Interviewer: The target is a helix-turn-helix DNA binding domain protein, or possibly one domain of it: MAQQVINRPATTAQVQYLERIVGWIREVDADDEIAAQWAAYLGGEPEKDVTSLAITRLKEYLTIVRASRRAVTAPDAPAPGFYLHNEQVYEVKLSKADRPYAKVLSETTGRFTYDKGAIYHLEGATPMTLAEAAAYGKRTGRCCVCGRTLTNPTSVEAGIGPVCSGRFA

The starting design is a 67-residue minibinder: QRRQRSEAELLEIIEEFVSKEREVNQEMRDAIASGRLTAAEARRLKRKLRDIWPQFFENFREFRREQ

Computed backbone of the complex, before any changes:
């Protein structure tokens, strides 16, 4: 429903309340992107109707953020193995405490390095298939399992070597 | 005259945002009300919201610059 007059400055009370909500979110997750965007919004010229909407939405969002920071547990955990996410290869492994963690393959160095937070993006994901691994290797020239450049002509053609392909059995 | 965005244009930006977020907001409210919001569901909802809210900020920022 359109309003005749909606372009008014947010009130001091509205600004203070939204600032508190943003602060509560950042106490739970200092790197939260949505909270950072609203903090930047508050640093400009906040508008009355937009700020009212934000207060409502971010109070509910705070509950979501709190829940999202809980540790990955068995029903949500991806199985150990390889995953394709945002065109990047991840390896899920178990720590000594049987907690899943993820490493990401650097296309620059060919090394898998620990990627804090990546494990949360892999919850419920389907493991890479052999076909996806081969496609990655054909596209990049690099084995998604070991990170080495493919040089054997048979491996270059297949997109993966015979030893590494066994990791998808 | 400059292309000054009116109050009607601000309303359109807000309405577009509300329309785009409607399904995700309903999912969020339902999940909270269920009392069984899992960590995985919470992370999924966060990802969906990150796809929606940045466009609103870009639209609002552009509107402000043209004022």
């Amino acid at each position: 429903m359109a309003q005749q007059v909606i372009n008014r400055p947010a009130t001091t009370a509205q600004v203070q309340y939204l600032e508190r909500i943003v602060g509560w979110i950042r106490e739970v997750d200092a790197d939260d992107e949505i909270a950072a965007q609203w903090a930047a919004y508050l640093g400009g010229e906040p508008e009355k109707d937009v700020t009212s909407l934000a207060i409502t939405r971010l109070k509910e969002y705070l509950t979501i953020v709190r829940a999202s920071r809980r540790a990955v547990t068995a029903p949500d955990a991806p199985a150990p193995g390889f995953y394709l996410h945002n065109e990047q290869v991840y390896e899920v492994k178990l720590s000594k405490a049987d907690r899943p963690y993820a490493k990401v393959l650097s296309e620059t160095t060919g090394r898998f390095t620990y990627d804090k937070g990546a494990i949360y993006h892999l919850e419920g994901a389907t493991p890479m298939t052999l076909a996806e691994a081969a496609a990655y290797g054909k596209r990049t020239g690099r084995c998604c399992v070991c990170g080495r450049t493919l040089t054997n002509p048979t491996s270059v053609e297949a997109g993966i070597g015979p030893v590494c392909s066994g990791r998808f059995a | 005259q400059r292309r000054q965005r009116s109050e009607a244009e601000l309303l359109e930006i807000i309405e577009e945002f509300v329309s785009k977020e409607r399904e995700v907001n309903q999912e969020m409210r339902d999940a909270i009300a269920s009392g069984r919001l899992t960590a995985a569901e919470a992370r999924r909802l966060k990802r969906k919201l990150r796809d929606i809210w940045p466009q609103f900020f870009e639209n609002f920022r552009e509107f402000r610059r043209e004022q």

How does it sit?

Designer: Its two helices lie against a largely helical surface. Binder Trp53, Phe56, Phe57 and Phe60 cover a patch around target Ile34, Trp38, Tyr41 and Val50, while binder Met28, Ile32 and Leu45 gather around target Ile64. Salt bridges flank these contacts. The structures are models, so every effect on binding is a prediction rather than a measurement.

Interviewer: What would you expect the binder mutation R43T to do to binding?

Designer: Probably weaken it greatly. Binder Arg43 forms a salt bridge with target Glu123 and hydrogen bonds to the backbone of target Ser68 and Arg70. Threonine, short and uncharged, keeps none of this, and the binder shifts.

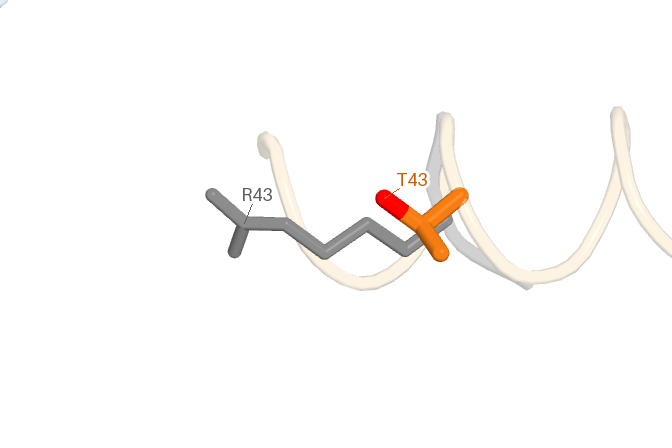
R43T, with the old binder overlaid on the new pose and no target residue near enough to draw; close-ups show old side chains gray, new ones orange and target residues blue. In every panel, a dashed line is a polar contact in that particular model; the text goes by what most predictions agree on, which may be fewer bonds.

Interviewer: Where does a variant with L11M, E15F, R47Q and W53E stand against the starting design?

Designer: Behind it in predicted binding. Binder Glu53 pairs with target Arg57 but gives up tryptophan's packing against target Ile34, Trp38 and Leu58. The other positions make little or no contact, so that loss is a plausible cause, though it isn't isolated.

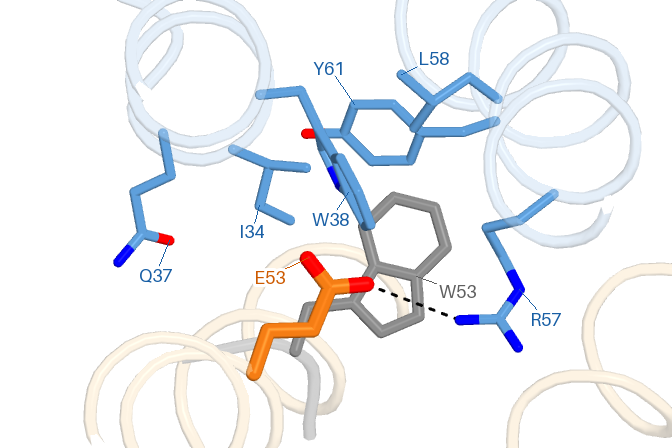
W53E beside target Ile34, Trp38, Arg57 and Leu58.

Interviewer: Would F60Y hurt the binder's grip?

Designer: Yes, it is predicted to weaken it. Binder Phe60 rests against target Tyr41, Glu47 and Val50; tyrosine keeps only Tyr41, and the pose moves. The added hydroxyl may be hard to accommodate there.

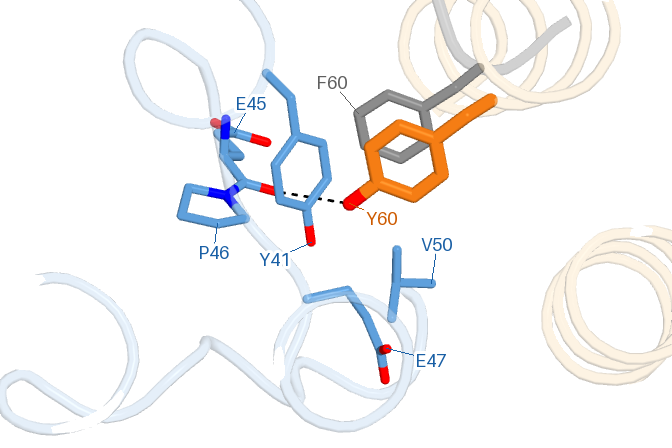
F60Y with target Tyr41, Glu47 and Val50.

Interviewer: I only want variants that improve binding. Does F57L qualify?

Designer: It qualifies; predicted binding goes up. Leucine keeps phenylalanine's contacts with target Gln37 and Trp38 and adds target Tyr41, while binder Pro54 settles against that same glutamine. A branched side chain seems to fit better than the flat ring. This variant becomes the current lead.

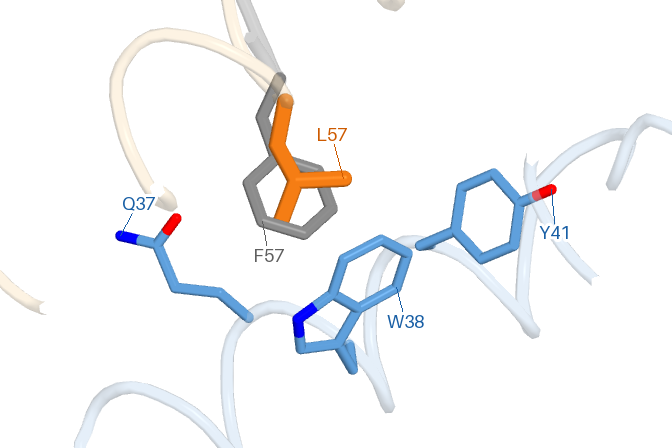
F57L with target Gln37, Trp38 and Tyr41.

Interviewer: Does a variant with A8R, E21Q, A39P and W53T retain less affinity than the current lead?

Designer: Yes, it is predicted to retain less. Binder Gln21 loses the salt bridge to target Arg57. Binder Thr53 trades tryptophan's broad packing for target Gln37 and Trp38, binder Pro39 meets target Val72, and position 8 stays out of contact. The pose also shifts, so no single mutation can be blamed.

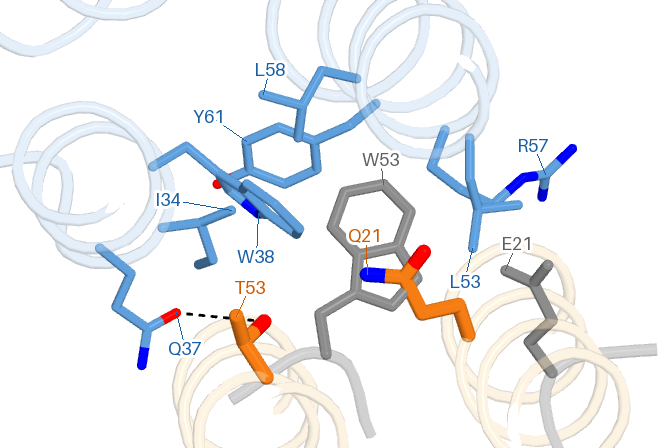
W53T and E21Q near target Gln37, Trp38 and Arg57.

Interviewer: Does R64Q raise binding?

Designer: It doesn't; predicted binding is flat. Glutamine keeps the hydrogen bond to the backbone of target Glu45, but loses arginine's bond to target Asn7 and its packing. Those extra contacts apparently add little here. The current lead keeps arginine.

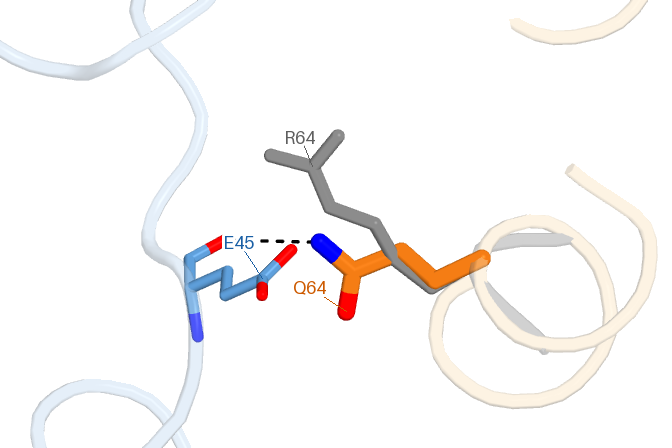
R64Q beside target Glu45, with the old binder overlaid on the new pose.

Interviewer: What should L57V do to binding strength?

Designer: Probably weaken it. Binder Leu57 lies against target Gln37, Trp38 and Tyr41, whereas valine only grazes target Trp38 and Val50 in a shifted pose. It is hydrophobic too, but likely too short.

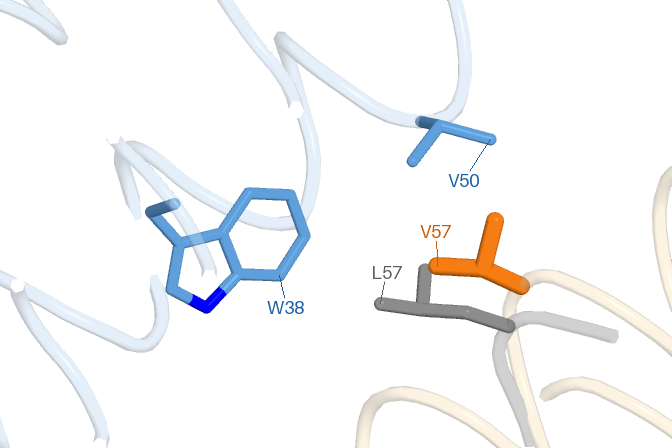
L57V near target Trp38 and Val50, with the old binder overlaid on the new pose.

Interviewer: Where does the combination of L10E, A42G, R50Y and R61T stand?

Designer: Behind the current lead in modelled binding, and in a different pose. Binder Tyr50 gains packing and a backbone hydrogen bond around target Glu33 but forfeits the salt bridge to it. Binder Glu10 loses target Glu47, glycine sheds most of alanine's packing, and position 61 has no steady contact either way. Any of these losses could contribute.

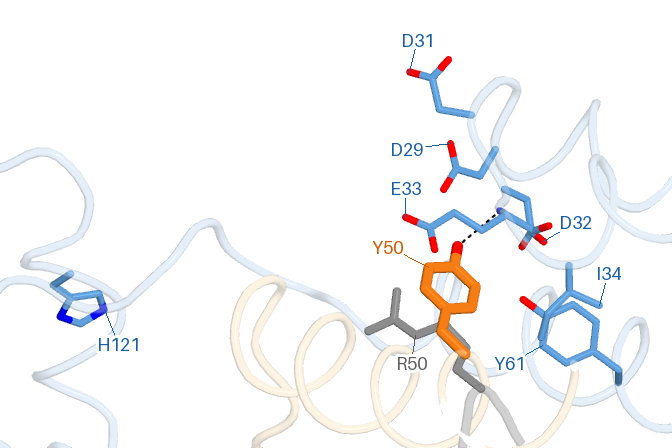
R50Y near target Asp32, Glu33 and Ile34.

Interviewer: Would R3Q, L10Y, R43K and L57A together hurt the grip?

Designer: Yes, the predicted weakening is large. Binder Tyr10 gains a hydrogen bond to target Asp49, but binder Lys43 and Ala57 lose the contacts their predecessors make, and position 3 stays uninvolved. Those losses echo R43T and L57V, although their shares can't be separated.

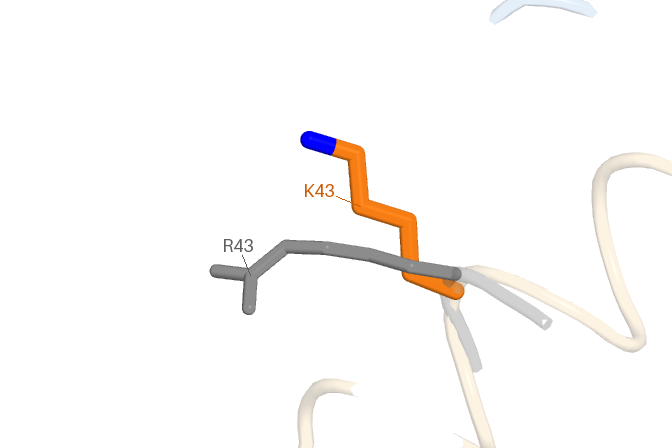
R43K, with the old binder overlaid on the new pose and no target residue near enough to draw.

Interviewer: Does L57K retain less affinity than the current lead?

Designer: Yes, far less, by prediction. Lysine loses leucine's hold on target Gln37, Trp38 and Tyr41, and the binder shifts. It has the length, but its charge probably suits this aromatic patch poorly.

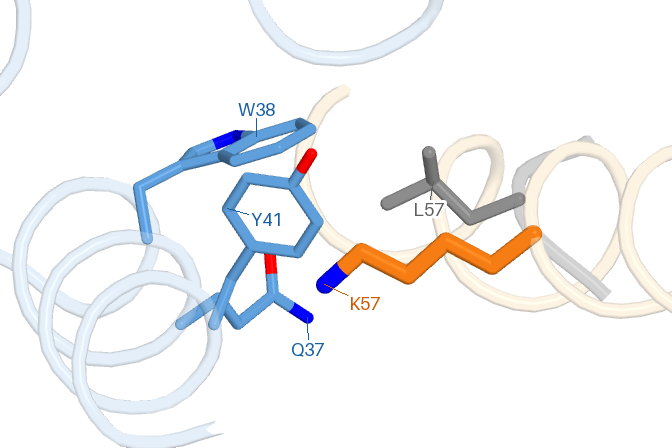
L57K with target Gln37, Trp38 and Tyr41, the old binder overlaid on the new pose.

Interviewer: Does combining L10F, N25L, L37M and W53T raise binding?

Designer: It does in the prediction, and this becomes the current lead. As the pose shifts, binder Phe10 exchanges target Glu47 for Ile6, Asp49 and Val50, and binder Leu25 exchanges target Arg57 for Glu60 and Ile64. Binder Met37 meets target Ser68 instead of Ile64 and Ala67, while binder Thr53 sits on target Gln37 and Trp38. The new hydrophobic packing may explain the gain. W53T also appears in a weaker combination, so its own effect is unresolved.

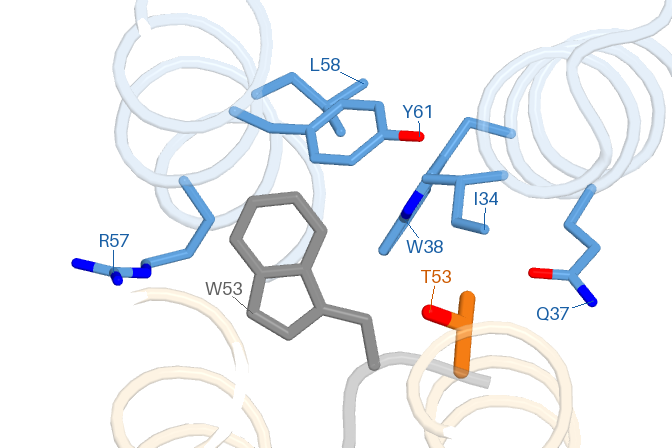
W53T among target Ile34, Gln37, Trp38 and Tyr61.

Interviewer: What would you expect from F63W?

Designer: Probably stronger binding. Binder Phe63 touches target Ile6; tryptophan keeps that contact and extends to target Asn7. The larger ring plausibly covers more of this loop, and it joins the current lead.

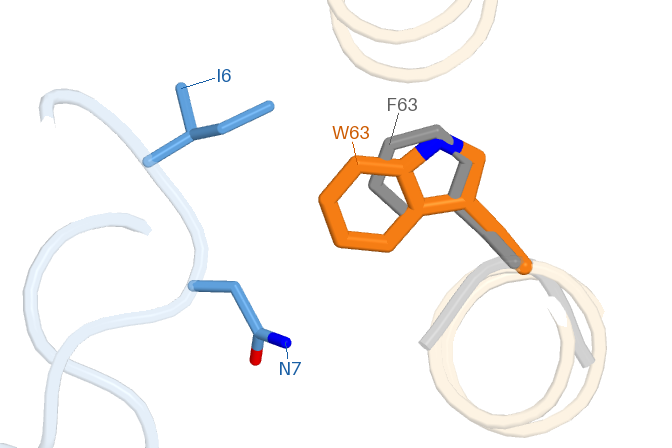
F63W with target Ile6 and Asn7.

Interviewer: Where does a variant with E7F, M37Y, F56H and R64S stand?

Designer: Far behind the current lead in predicted binding. Binder His56 loses phenylalanine's packing against target Trp38, Val50 and Leu53, and binder Ser64 loses arginine's hydrogen bonds. Binder Phe7 and Phe10 come away from target Ile6, though binder Tyr37 still reaches target Ser68. Since R64Q is tolerated, I suspect F56H, but serine also drops the bond that glutamine keeps.

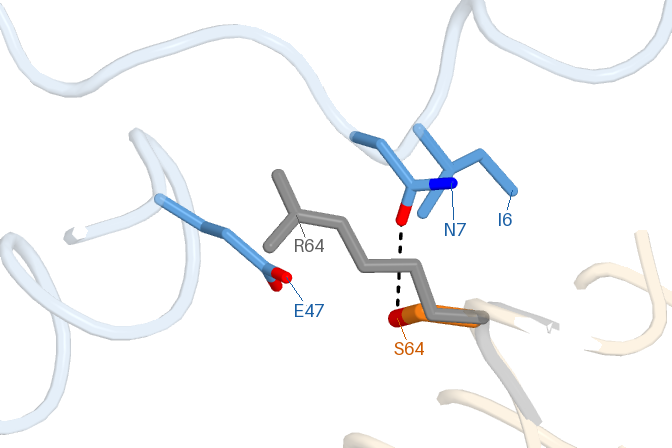
R64S near target Ile6, Asn7 and Glu47, with the old binder overlaid on the new pose.

Interviewer: Would A42L hurt the grip?

Designer: No, binding is expected to hold steady. Binder Ala42 only brushes target Ser68, and leucine makes fuller contact, but a small polar partner probably offers little hydrophobic reward. Alanine stays.

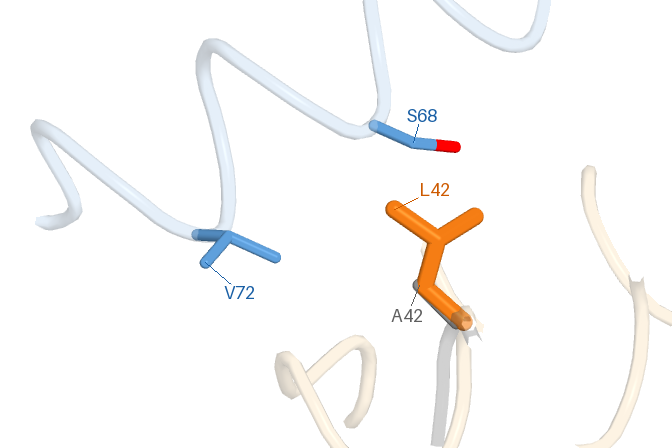
A42L near target Ser68 and Val72.

Interviewer: Does V18I qualify as an improvement?

Designer: It doesn't; computed binding is flat. Both side chains lean on target Leu53, and the extra carbon finds no new partner. Valine stays.

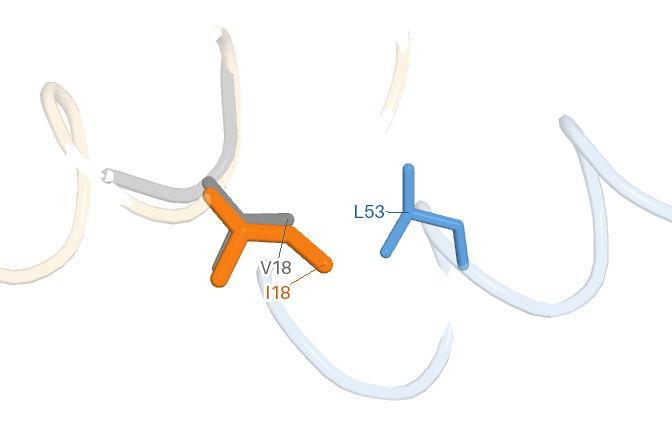
V18I beside target Leu53.

Interviewer: Does L25K retain less affinity than the current lead?

Designer: Yes, it is predicted to retain far less. Binder Leu25 nestles against target Glu60, Tyr61 and Ile64. With lysine, the binder can't be placed reliably, so its contacts are unknown. The cost of burying a charge is one possible explanation.

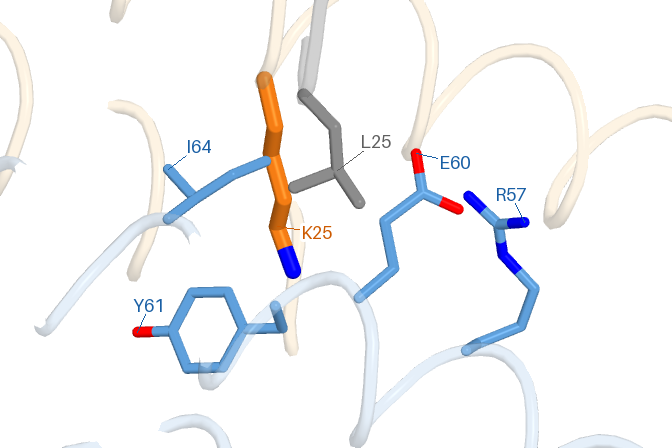
L25K overlaid on the earlier design's pose, near target Arg57, Glu60, Tyr61 and Ile64.

Interviewer: Which design is best overall?

Designer: The one carrying L10F, N25L, L37M, W53T, F57L and F63W. Its interface is confidently modelled, and its predicted binding is far better than the starting design's: QRRQRSEAEFLEIIEEFVSKEREVLQEMRDAIASGRMTAAEARRLKRKLRDITPQFLENFREWRREQ

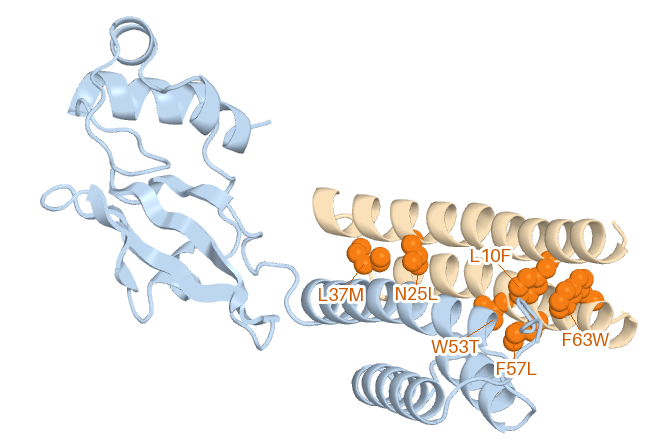
The whole final complex, with the target pale blue, the binder pale orange and side chains that differ from the start as orange spheres.

Interviewer: What does this target want from a binder?

Designer: The predictions favor well-fitted hydrophobic side chains. Around target Trp38, Tyr41 and Val50, that means binder Leu57, Phe60 and probably Phe56. They favor a large aromatic at binder position 63, by target Ile6 and Asn7, and leucine over lysine at 25, by target Ile64. Binder Phe10, Met37 and Thr53 have support only as part of a combination.

Around that core, the model keeps salt bridges from binder Glu21 to target Arg57, and from binder Arg29, Lys46 and Arg50 to the target's acidic residues. Binder Arg43 matters in the starting pose, though it has no steady contact in the final one.

The predictions argue against lysine at binder positions 25 or 57, a shorter side chain at 57 and an added hydroxyl at 60, and they show no gain from extra bulk at 18 or 42.